The target is Crh, an HPr-like protein from Bacillaceae, and the binder is a nanobody. All structures and binding effects described here are computed predictions, and none has been measured.

Target sequence: MVEKTVVVGVEPGLQASAAAGFVQKANSFAAEIFLEKNNRRVNAKSIMGLLSLAVASGETVTLIGDGADDQAGIDALTAFLTEPTKV

Starting nanobody: QVQLVESGGGLVQPGGRLRLSCAASGFTKDLDFMQWYRQSPGTERELVAAILLKIDLMDYGDSVKGRFTISRDNAKTTVYLEMNSLKPEDTATYYCSATAGYYAYWGRGTQVTVSS

The two are predicted to dock like this:
């Protein structure tokens, strides 16, 4: 199990295409992956779960991975969250 | 112009079924995901079902899981919501939404009424 706290740098946060990209990337890993904000934990592989968390740019979230490729998954999603998406 | 057109709503009895459609047109970018929301009087808008079109990942709200099915056509320009075992609490205006780029787009909604 891997746990990592991340400050969200992607604009405008986890919404619109950024949310789609995040969920798609999370689903490429076998490990269970969760995203937590303000003591609310959601499945990072769930479109509905992710959108319900309403993560904005600049907020602090926690990634939790549990499974065979958990470290690789958390590393990839950390990179996704911390790199600004410019259009 | 970008347009989302919902259809298929109506009046049904409890236990009945309906199929909603949402046709998307005018988009210049690939759609990322399409969604169904609903809102009934006195409640907040609720996300009912979503599909991530690139990988056909489908997700449902707990209140409709097992009864509703989201799907899409081969061109990924129309999504459907099959609603089975309808209950009075499913009565709402159902809205289609689509996401492309930084924007979310909305249809005008279609009414579903479940009443005996």
């Amino acid at each position: 199990m891997v746990e990592k706290t991340v400050v969200v740098g992607v604009e405008p946060g986890l919404q619109a295409s950024a949310a789609a990209g995040f969920v798609q990337k999370a689903n490429s890993f076998a490990a269970e992956i969760f995203l937590e904000k303000n003591n609310r934990r959601v499945n990072a592989k769930s479109i509905m779960g992710l959108l319900s968390l309403a993560v904005a740019s600049g907020e602090t979230v926690t990634l939790i991975g549990d499974g065979a490729d958990d470290q690789a998954g958390i590393d990839a999603l950390t990179a996704f969250l911390t790199e600004p998406t410019k259009v | 112009q970008v347009q989302l057109v919902e259809s298929g709503g109506g009046l049904v009895q409890p236990g009945g079924r309906l199929r909603l459609s949402c046709a998307a047109s005018g988009f210049t970018k690939d759609l990322d995901f399409m969604q169904w929301y609903r809102q009934s009087p006195g409640t907040e808008r609720e996300l009912v079902a979503a599909i991530l079109l690139k990988i056909d990942l489908m997700d449902y709200g707990d209140s409709v899981k097992g009864r509703f099915t989201i799907s899409r056509d081969n061109a990924k320009t129309t999504v459907y919501l099959e609603m089975n075992s309808l209950k009075p609490e499913d009565t709402a205006t159902y809205y289609c939404s689509a996401t492309a780029g930084y924007y979310a787009y909305w249809g005008r909604g279609t009414q579903v009424t479940v009443s005996s």

The site on Crh combines helical residues (Ser17, Ala19, Ala20, Val23, Gln24, Asn27, Ile47, Met48, Leu51) with loop residues (Glu11, Pro12, Gln15, Ala16, Lys45, Ser46, Val87). Numbering runs sequentially along each chain and follows no antibody scheme. Replacements are always in the nanobody, and the residues they touch are always Crh's. Each variant is made from, and compared with, the running best, initially the starting nanobody.

What does Phe33→Tyr + Leu57→Tyr + Tyr102→Val do? Phe33 in CDR1 rests on Crh's Ala20 and Leu51, Leu57 in CDR2 on Asn27 and Ile47, and Tyr102 in CDR3 on Val87.

Result: The variant ranks lower, and its placement on Crh is uncertain. A hydroxyl at position 33 may suit its nonpolar surroundings poorly, but any of the replacements could be responsible.

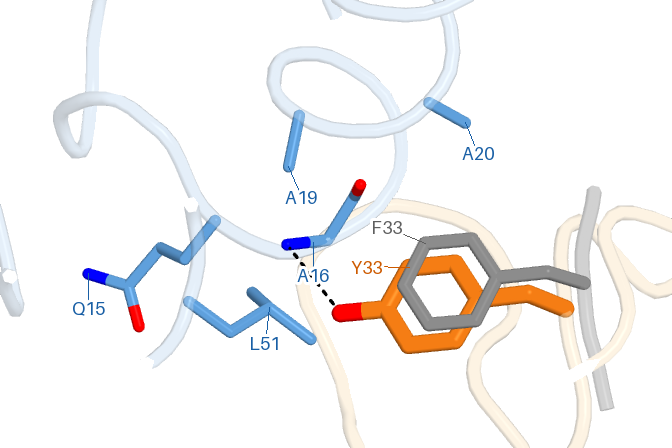
Phe33→Tyr near Crh's Ala16, Ala20 and Leu51, with the old side chain gray, the new one orange and target residues blue. Each close-up shows one of several predicted models, with close polar atoms joined by dashes; the discussion ignores those that don't recur across predictions.

How does Ile55→Gln + Gly101→Asn + Tyr102→Asn fare? Ile55 in CDR2 touches Gln24, Gly101 hydrogen-bonds to Ser17 through its backbone, and Tyr102 meets Val87.

Result: The modelled interface deteriorates, with no dependable pose. A side chain at position 101 may hinder the backbone's close approach to Ser17.

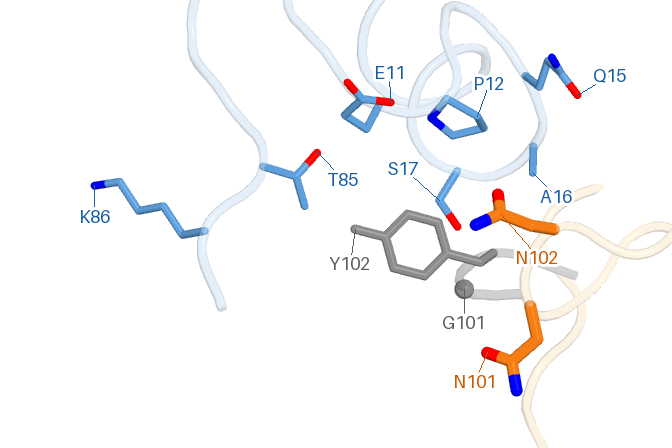
Gly101→Asn and Tyr102→Asn near Crh's Pro12, Ala16 and Ser17.

What about Leu52→Ile + Leu57→Ile + Tyr102→Asn? In CDR2, Leu52 lies against Ala20 and Gln24, and Leu57 against Asn27 and Ile47. Tyr102 touches Val87.

Result: This combination is inferior by the score and cannot be placed reliably. Isoleucine is as nonpolar as leucine but branches nearer the backbone, so shape may matter, as may the lost aromatic ring.

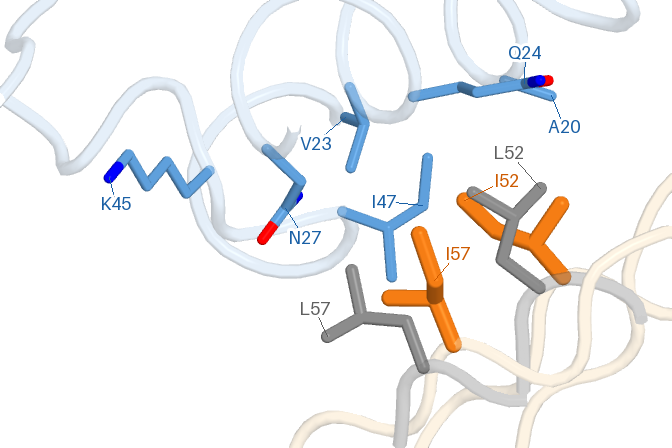
Leu52→Ile and Leu57→Ile near Crh's Ala20, Gln24, Asn27 and Ile47.

What follows from Leu52→Gly + Asp59→Leu + Tyr103→Phe? Leu52 covers Ala20 and Gln24, and Tyr103 in CDR3 grazes Ala16. Asp59 in CDR2 hydrogen-bonds to Ser46 and the backbone of Ile47 and Met48, and also leans on Met48.

Result: These replacements are expected to hurt, and the pose is in doubt. Leucine's side chain cannot make aspartate's hydrogen bonds, and glycine offers no side chain to cover the helix.

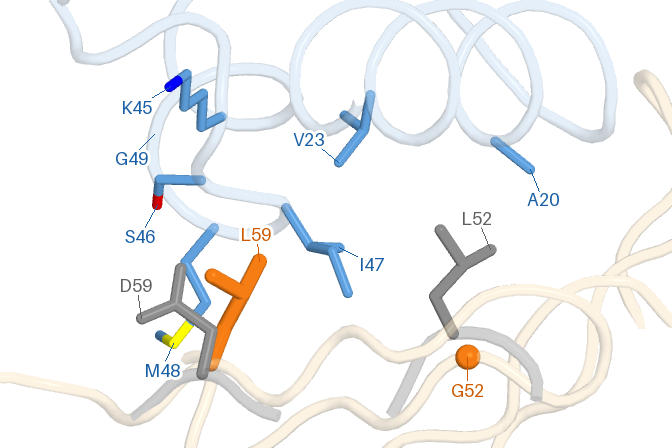
Asp59→Leu and Leu52→Gly, overlaid on the earlier pose, near Crh's Ala20, Ser46, Ile47 and Met48.

How does Phe33→Val + Ala50→Ile + Ile55→Leu compare? Phe33 contacts Ala20 and Leu51, Ala50 in CDR2 contacts Ile47, and Ile55 meets Gln24.

Result: It ranks lower, without a trustworthy pose. All the new side chains are nonpolar, so redistributing bulk around the target's Ile47 and Leu51 may be the difficulty.

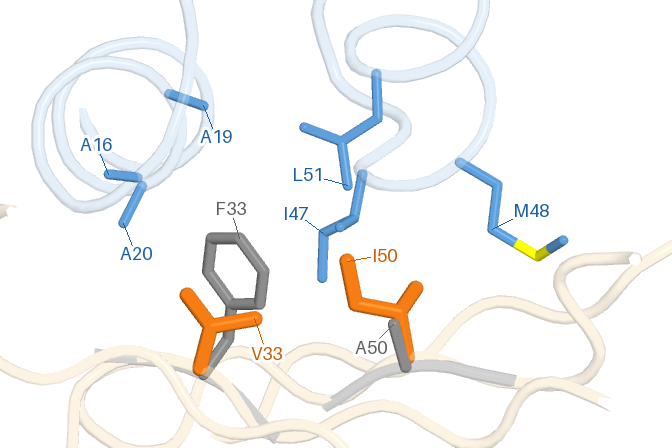
Phe33→Val and Ala50→Ile, overlaid on the earlier pose, near Crh's Ala20, Ile47 and Leu51.

What happens with Phe33→Ile + Leu57→Pro? Phe33 sits against Ala20 and Leu51, and Leu57 against Asn27 and Ile47.

Result: The pair is inferior by the score, and its docking is unresolved. Isoleucine has less reach than phenylalanine, and proline could distort CDR2.

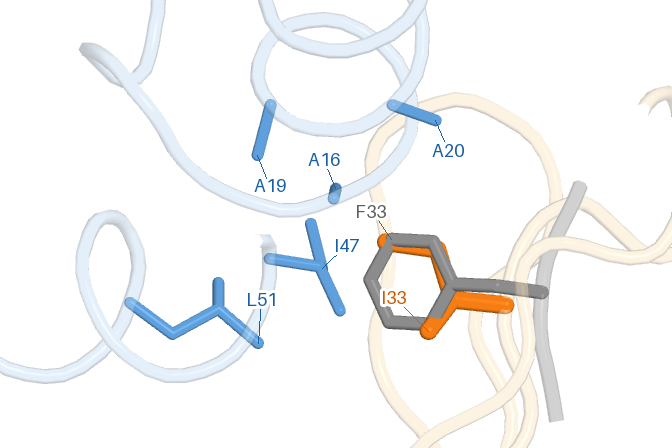
Phe33→Ile near Crh's Ala20, Ile47 and Leu51.

And Phe33→Ala + Leu52→Phe + Ile55→Asn? Phe33 and Leu52 share Ala20. Phe33 also reaches Leu51, while Leu52 and Ile55 both touch Gln24.

Result: The modelled interface deteriorates, and no clear pose emerges. A ring at position 52 may be unable to fill the space vacated at 33.

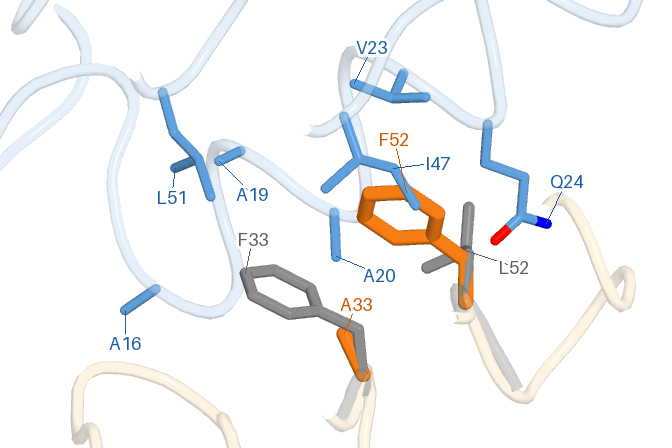
Leu52→Phe and Phe33→Ala, overlaid on the earlier pose, near Crh's Ala20, Val23 and Leu51.

What comes of Lys29→Ile + Asp59→Leu + Tyr102→Trp? Lys29 in CDR1 brushes Val87, and Tyr102 rests on it. Asp59 hydrogen-bonds to Ser46 and the backbone just beyond.

Result: The variant ranks lower and has no reliable placement. Losing aspartate's hydrogen bonds is again a plausible cause, although the bulky tryptophan could contribute.

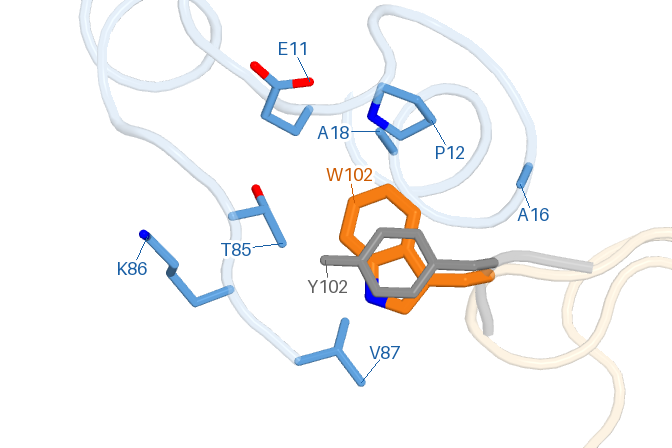
Tyr102→Trp, overlaid on the earlier pose, near Crh's Pro12, Ala18 and Val87.

How does Phe33→Met + Tyr103→Arg turn out? Phe33 lies on Ala20 and Leu51, while Tyr103 only skims Ala16.

Result: The variant ranks higher and becomes the running best. Met33 reaches Ile47, and Arg103 has no lasting partner. The binder's Thr99 and Tyr102 gain contact with Ser17, and Tyr102 with Ala18, while Ala50 and Leu57 leave Ile47 and Leu52 leaves Gln24. Flexible methionine may let the nanobody settle differently, though arginine's share is unknown.

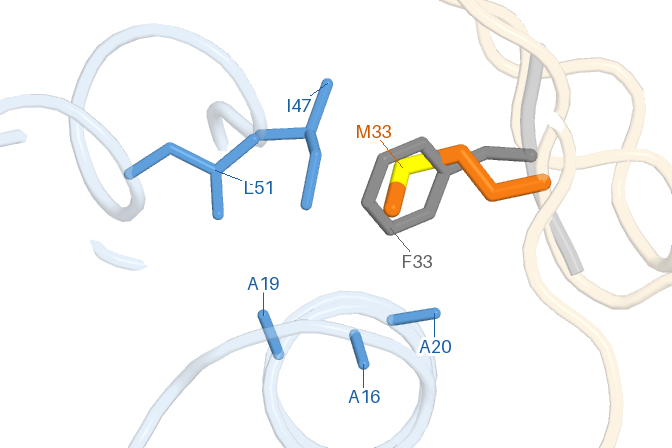
Phe33→Met near Crh's Ala20, Ile47 and Leu51.

What does Asp32→Thr + Leu52→His + Leu57→Ile do? Asp32 in CDR1 hydrogen-bonds to Ser17. Leu52 now sits against Ala20, Val23 and Ile47, and Leu57 only grazes Val23, Asn27 and Lys45.

Result: It ranks far lower, with an uncertain pose. Histidine's polar ring seems a poor match for the nonpolar patch under position 52, but it is not tested alone.

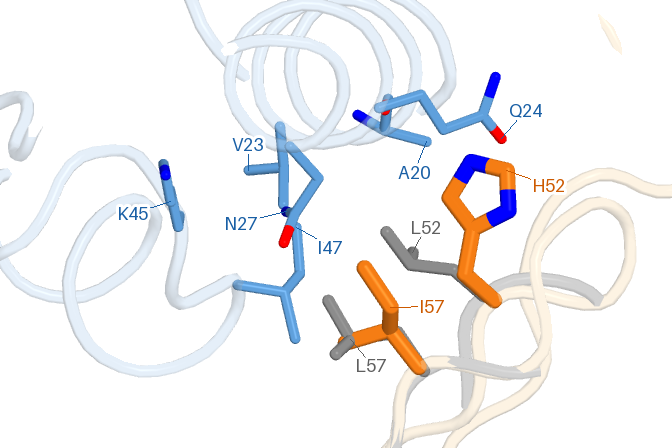
Leu52→His and Leu57→Ile, overlaid on the earlier pose, near Crh's Ala20, Val23 and Ile47.

What about Thr99→Ser + Ala100→Val + Tyr102→Val, all in CDR3? Thr99 touches Ala16 and Ser17, Ala100 brushes Ser17, and Tyr102 lies on Ser17 and Ala18.

Result: The ranking is essentially unchanged, so the running best stays. Ser99 keeps Ala16, Val100 still brushes Ser17, and Val102 meets Pro12. The binder's Asp32 nestles against Ser17, and Gly101 regains a backbone hydrogen bond to it. Gains and losses may cancel.

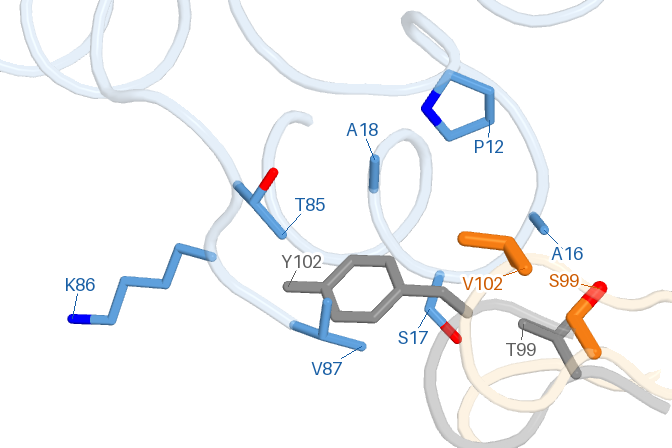
Tyr102→Val and Thr99→Ser near Crh's Pro12, Ala16, Ser17 and Ala18.

What does Leu52→Ile do alone? Leu52 contacts Ala20, Val23 and Ile47.

Result: It is expected to hurt. Ile52 keeps the same partners, and the binder's Tyr102 picks up Val87, so the contacts do not explain the decline.

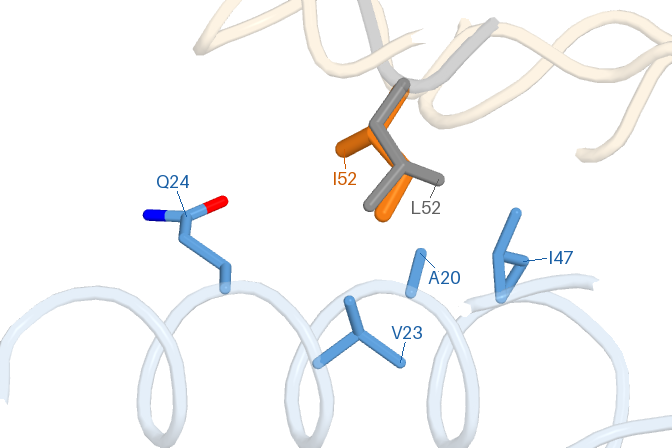
Leu52→Ile near Crh's Ala20, Val23 and Ile47.

How does Asp32→Ser + Leu52→Ile compare? Asp32 hydrogen-bonds to Ser17, and Leu52 covers Ala20, Val23 and Ile47.

Result: The pair ranks about level with the running best and is not kept. Ser32 retains the hydrogen bond and fits against Ser17, while Ile52 keeps leucine's partners. The binder's Gly101 bonds to Ser17's backbone, and Tyr102 shifts from Ser17 and Ala18 to Pro12. Since Ile52 alone ranks lower, serine appears to offset its cost.

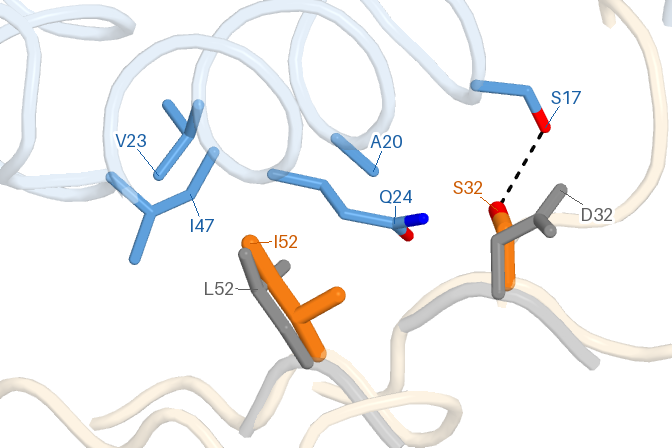
Leu52→Ile and Asp32→Ser near Crh's Ser17, Ala20, Val23 and Ile47.

What follows from Leu57→Phe + Gly101→Tyr + Tyr102→Lys? Leu57 skims Val23, Asn27 and Lys45, Gly101 lightly touches Ser17, and Tyr102 rests on Ser17 and Ala18.

Result: The modelled interface deteriorates sharply, leaving no credible pose. A ring in place of glycine may crowd Ser17, though the other replacements could also matter.

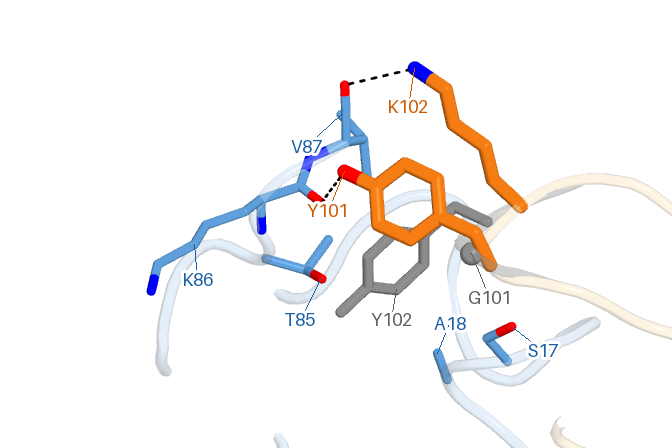
Tyr102→Lys and Gly101→Tyr near Crh's Ser17, Ala18 and Val87.

How does Asp32→Ser + Thr99→Ser + Tyr102→Val fare? Asp32 hydrogen-bonds to Ser17, Thr99 touches Ala16 and Ser17, and Tyr102 touches Ser17 and Ala18.

Result: It is superior by the score, and all three replacements carry forward. Ser32 both bonds to and lies against Ser17, Ser99 keeps Ala16, and Val102 grazes Pro12 and Ala16. The earlier variant with Ser99 and Val102 only drew level, so the difference lies in adding Ser32, retaining Ala100, or both. Small side chains may allow a closer fit here.

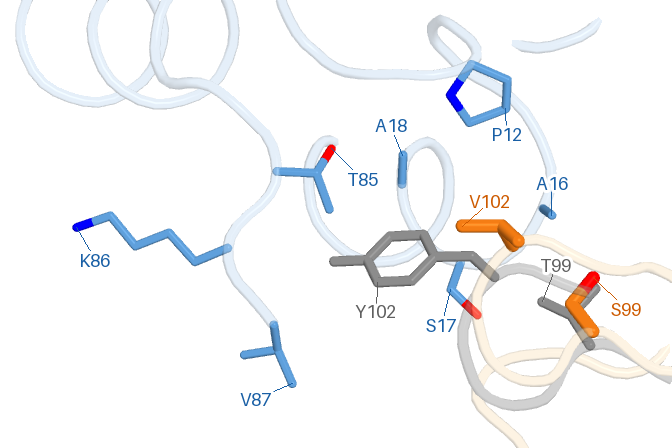
Tyr102→Val and Thr99→Ser near Crh's Pro12, Ala16 and Ser17.

What happens with Ala104→Asn? This CDR3 alanine has no persistent contact with Crh.

Result: The modelled interface improves, giving a new running best. Asn104 reaches Ala16, and the binder's Val102 settles onto Pro12. The longer side chain probably bridges a gap that alanine leaves open.

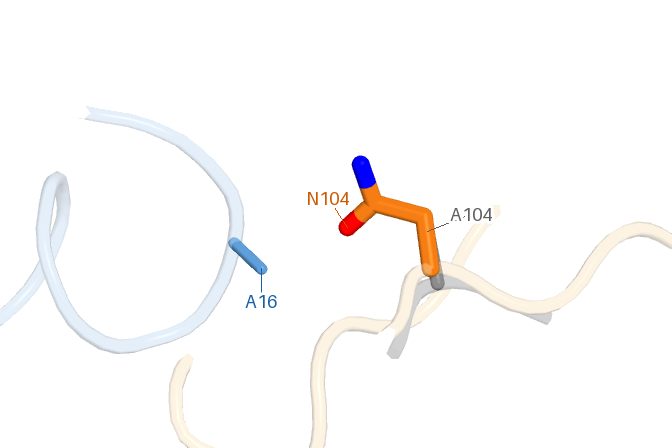
Ala104→Asn beside Crh's Ala16.

What about Leu52→Val + Lys54→Thr + Met58→Pro, all in CDR2? Leu52 covers Ala20, Val23 and Ile47, Lys54 leans on Gln24, and Met58 has no steady partner.

Result: Together they are expected to help, and all carry forward. Val52 keeps Ala20 and Ile47, Thr54 hydrogen-bonds to Gln24, and the binder's Ile55 gains Asn27. Pro58 makes no lasting contact. The new bond or a stiffer loop could explain the gain, but neither is isolated.

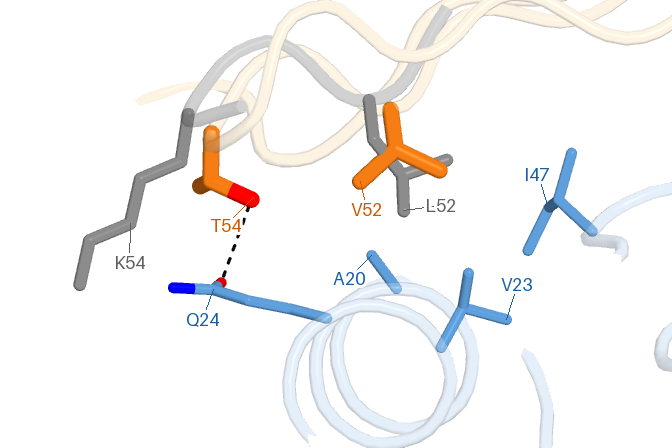
Leu52→Val and Lys54→Thr near Crh's Ala20, Val23, Gln24 and Ile47.

What comes of Lys29→His + Asp59→Ser + Asn104→Gln? Lys29 brushes Val87, and Asn104 touches Ala16. Asp59 hydrogen-bonds to Ser46 and the backbone of Met48, against which it also rests.

Result: The variant ranks far lower. His29 and Gln104 have no steady partners. Ser59 still bonds to Ser46 and touches Met48 but loses the backbone bond, probably because it is too short to serve both. The Ala16 contact goes too, so the blame cannot be apportioned.

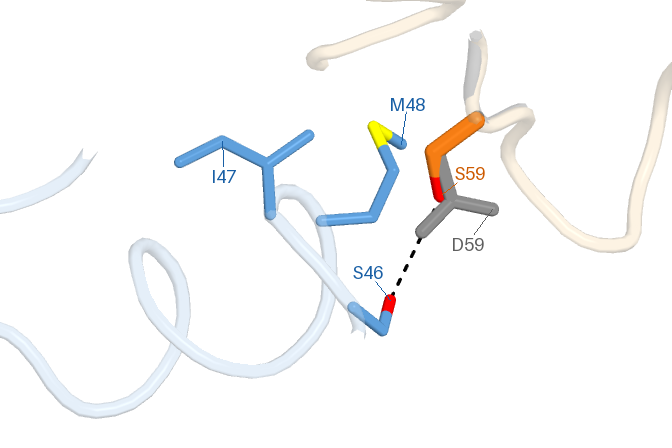
Asp59→Ser near Crh's Ser46, Ile47 and Met48.

What does Leu57→Tyr do alone? Leu57 lightly touches Val23, Asn27 and Lys45.

Result: It is inferior by the score. Tyr57 only grazes Lys45, which suggests that the ring gives up leucine's light contacts without finding others.

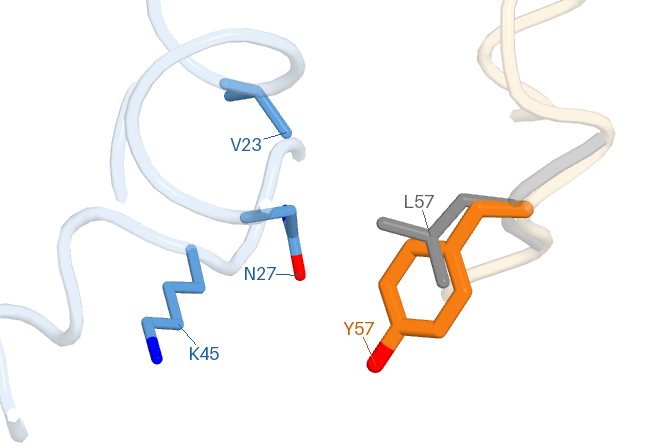
Leu57→Tyr near Crh's Val23, Asn27 and Lys45.

The best design overall carries Asp32→Ser + Phe33→Met + Leu52→Val + Lys54→Thr + Met58→Pro + Thr99→Ser + Tyr102→Val + Tyr103→Arg + Ala104→Asn. It ranks far higher than the start, and its interface is predicted with confidence.

Final nanobody: QVQLVESGGGLVQPGGRLRLSCAASGFTKDLSMMQWYRQSPGTERELVAAIVLTIDLPDYGDSVKGRFTISRDNAKTTVYLEMNSLKPEDTATYYCSASAGVRNYWGRGTQVTVSS

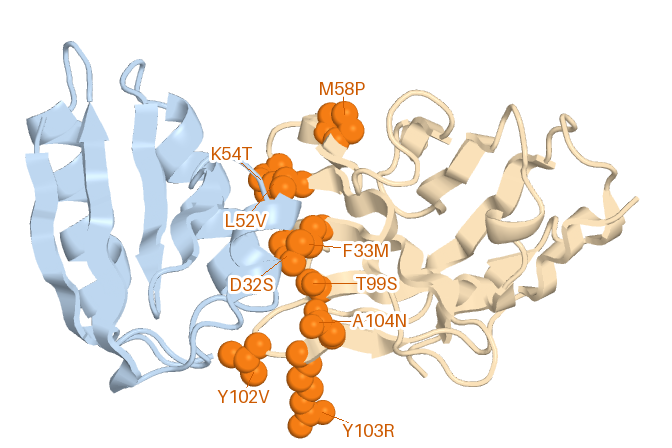
The final complex, with Crh pale blue, the nanobody pale orange and the side chains that differ from the start as orange spheres.

The predictions favor a nonpolar core on this target. The binder's flexible Met33 spans Crh's Ala16, Ala20, Ile47 and Leu51, compact Val52 covers Ala20 and Ile47, and the binder's framework Leu47 rests on Met48 and Leu51.

Around that core, they favor short hydrogen-bonding groups: the binder's Ser32 and Gly101 backbone at Crh's Ser17, Thr54 at Gln24, and Asp59 at Ser46 and the Met48 backbone. Modest side chains complete the rim, with the binder's Ile55 on Gln24 and Asn27, Ser99 and Asn104 on Ala16, and Val102 on Pro12.

Isoleucine at binder position 52 and tyrosine at 57 are each disfavored on their own. It also looks prudent to avoid replacing Asp59 or Gly101, putting a ring at 52, or shortening position 33, although those warnings rest on variants with several replacements at once.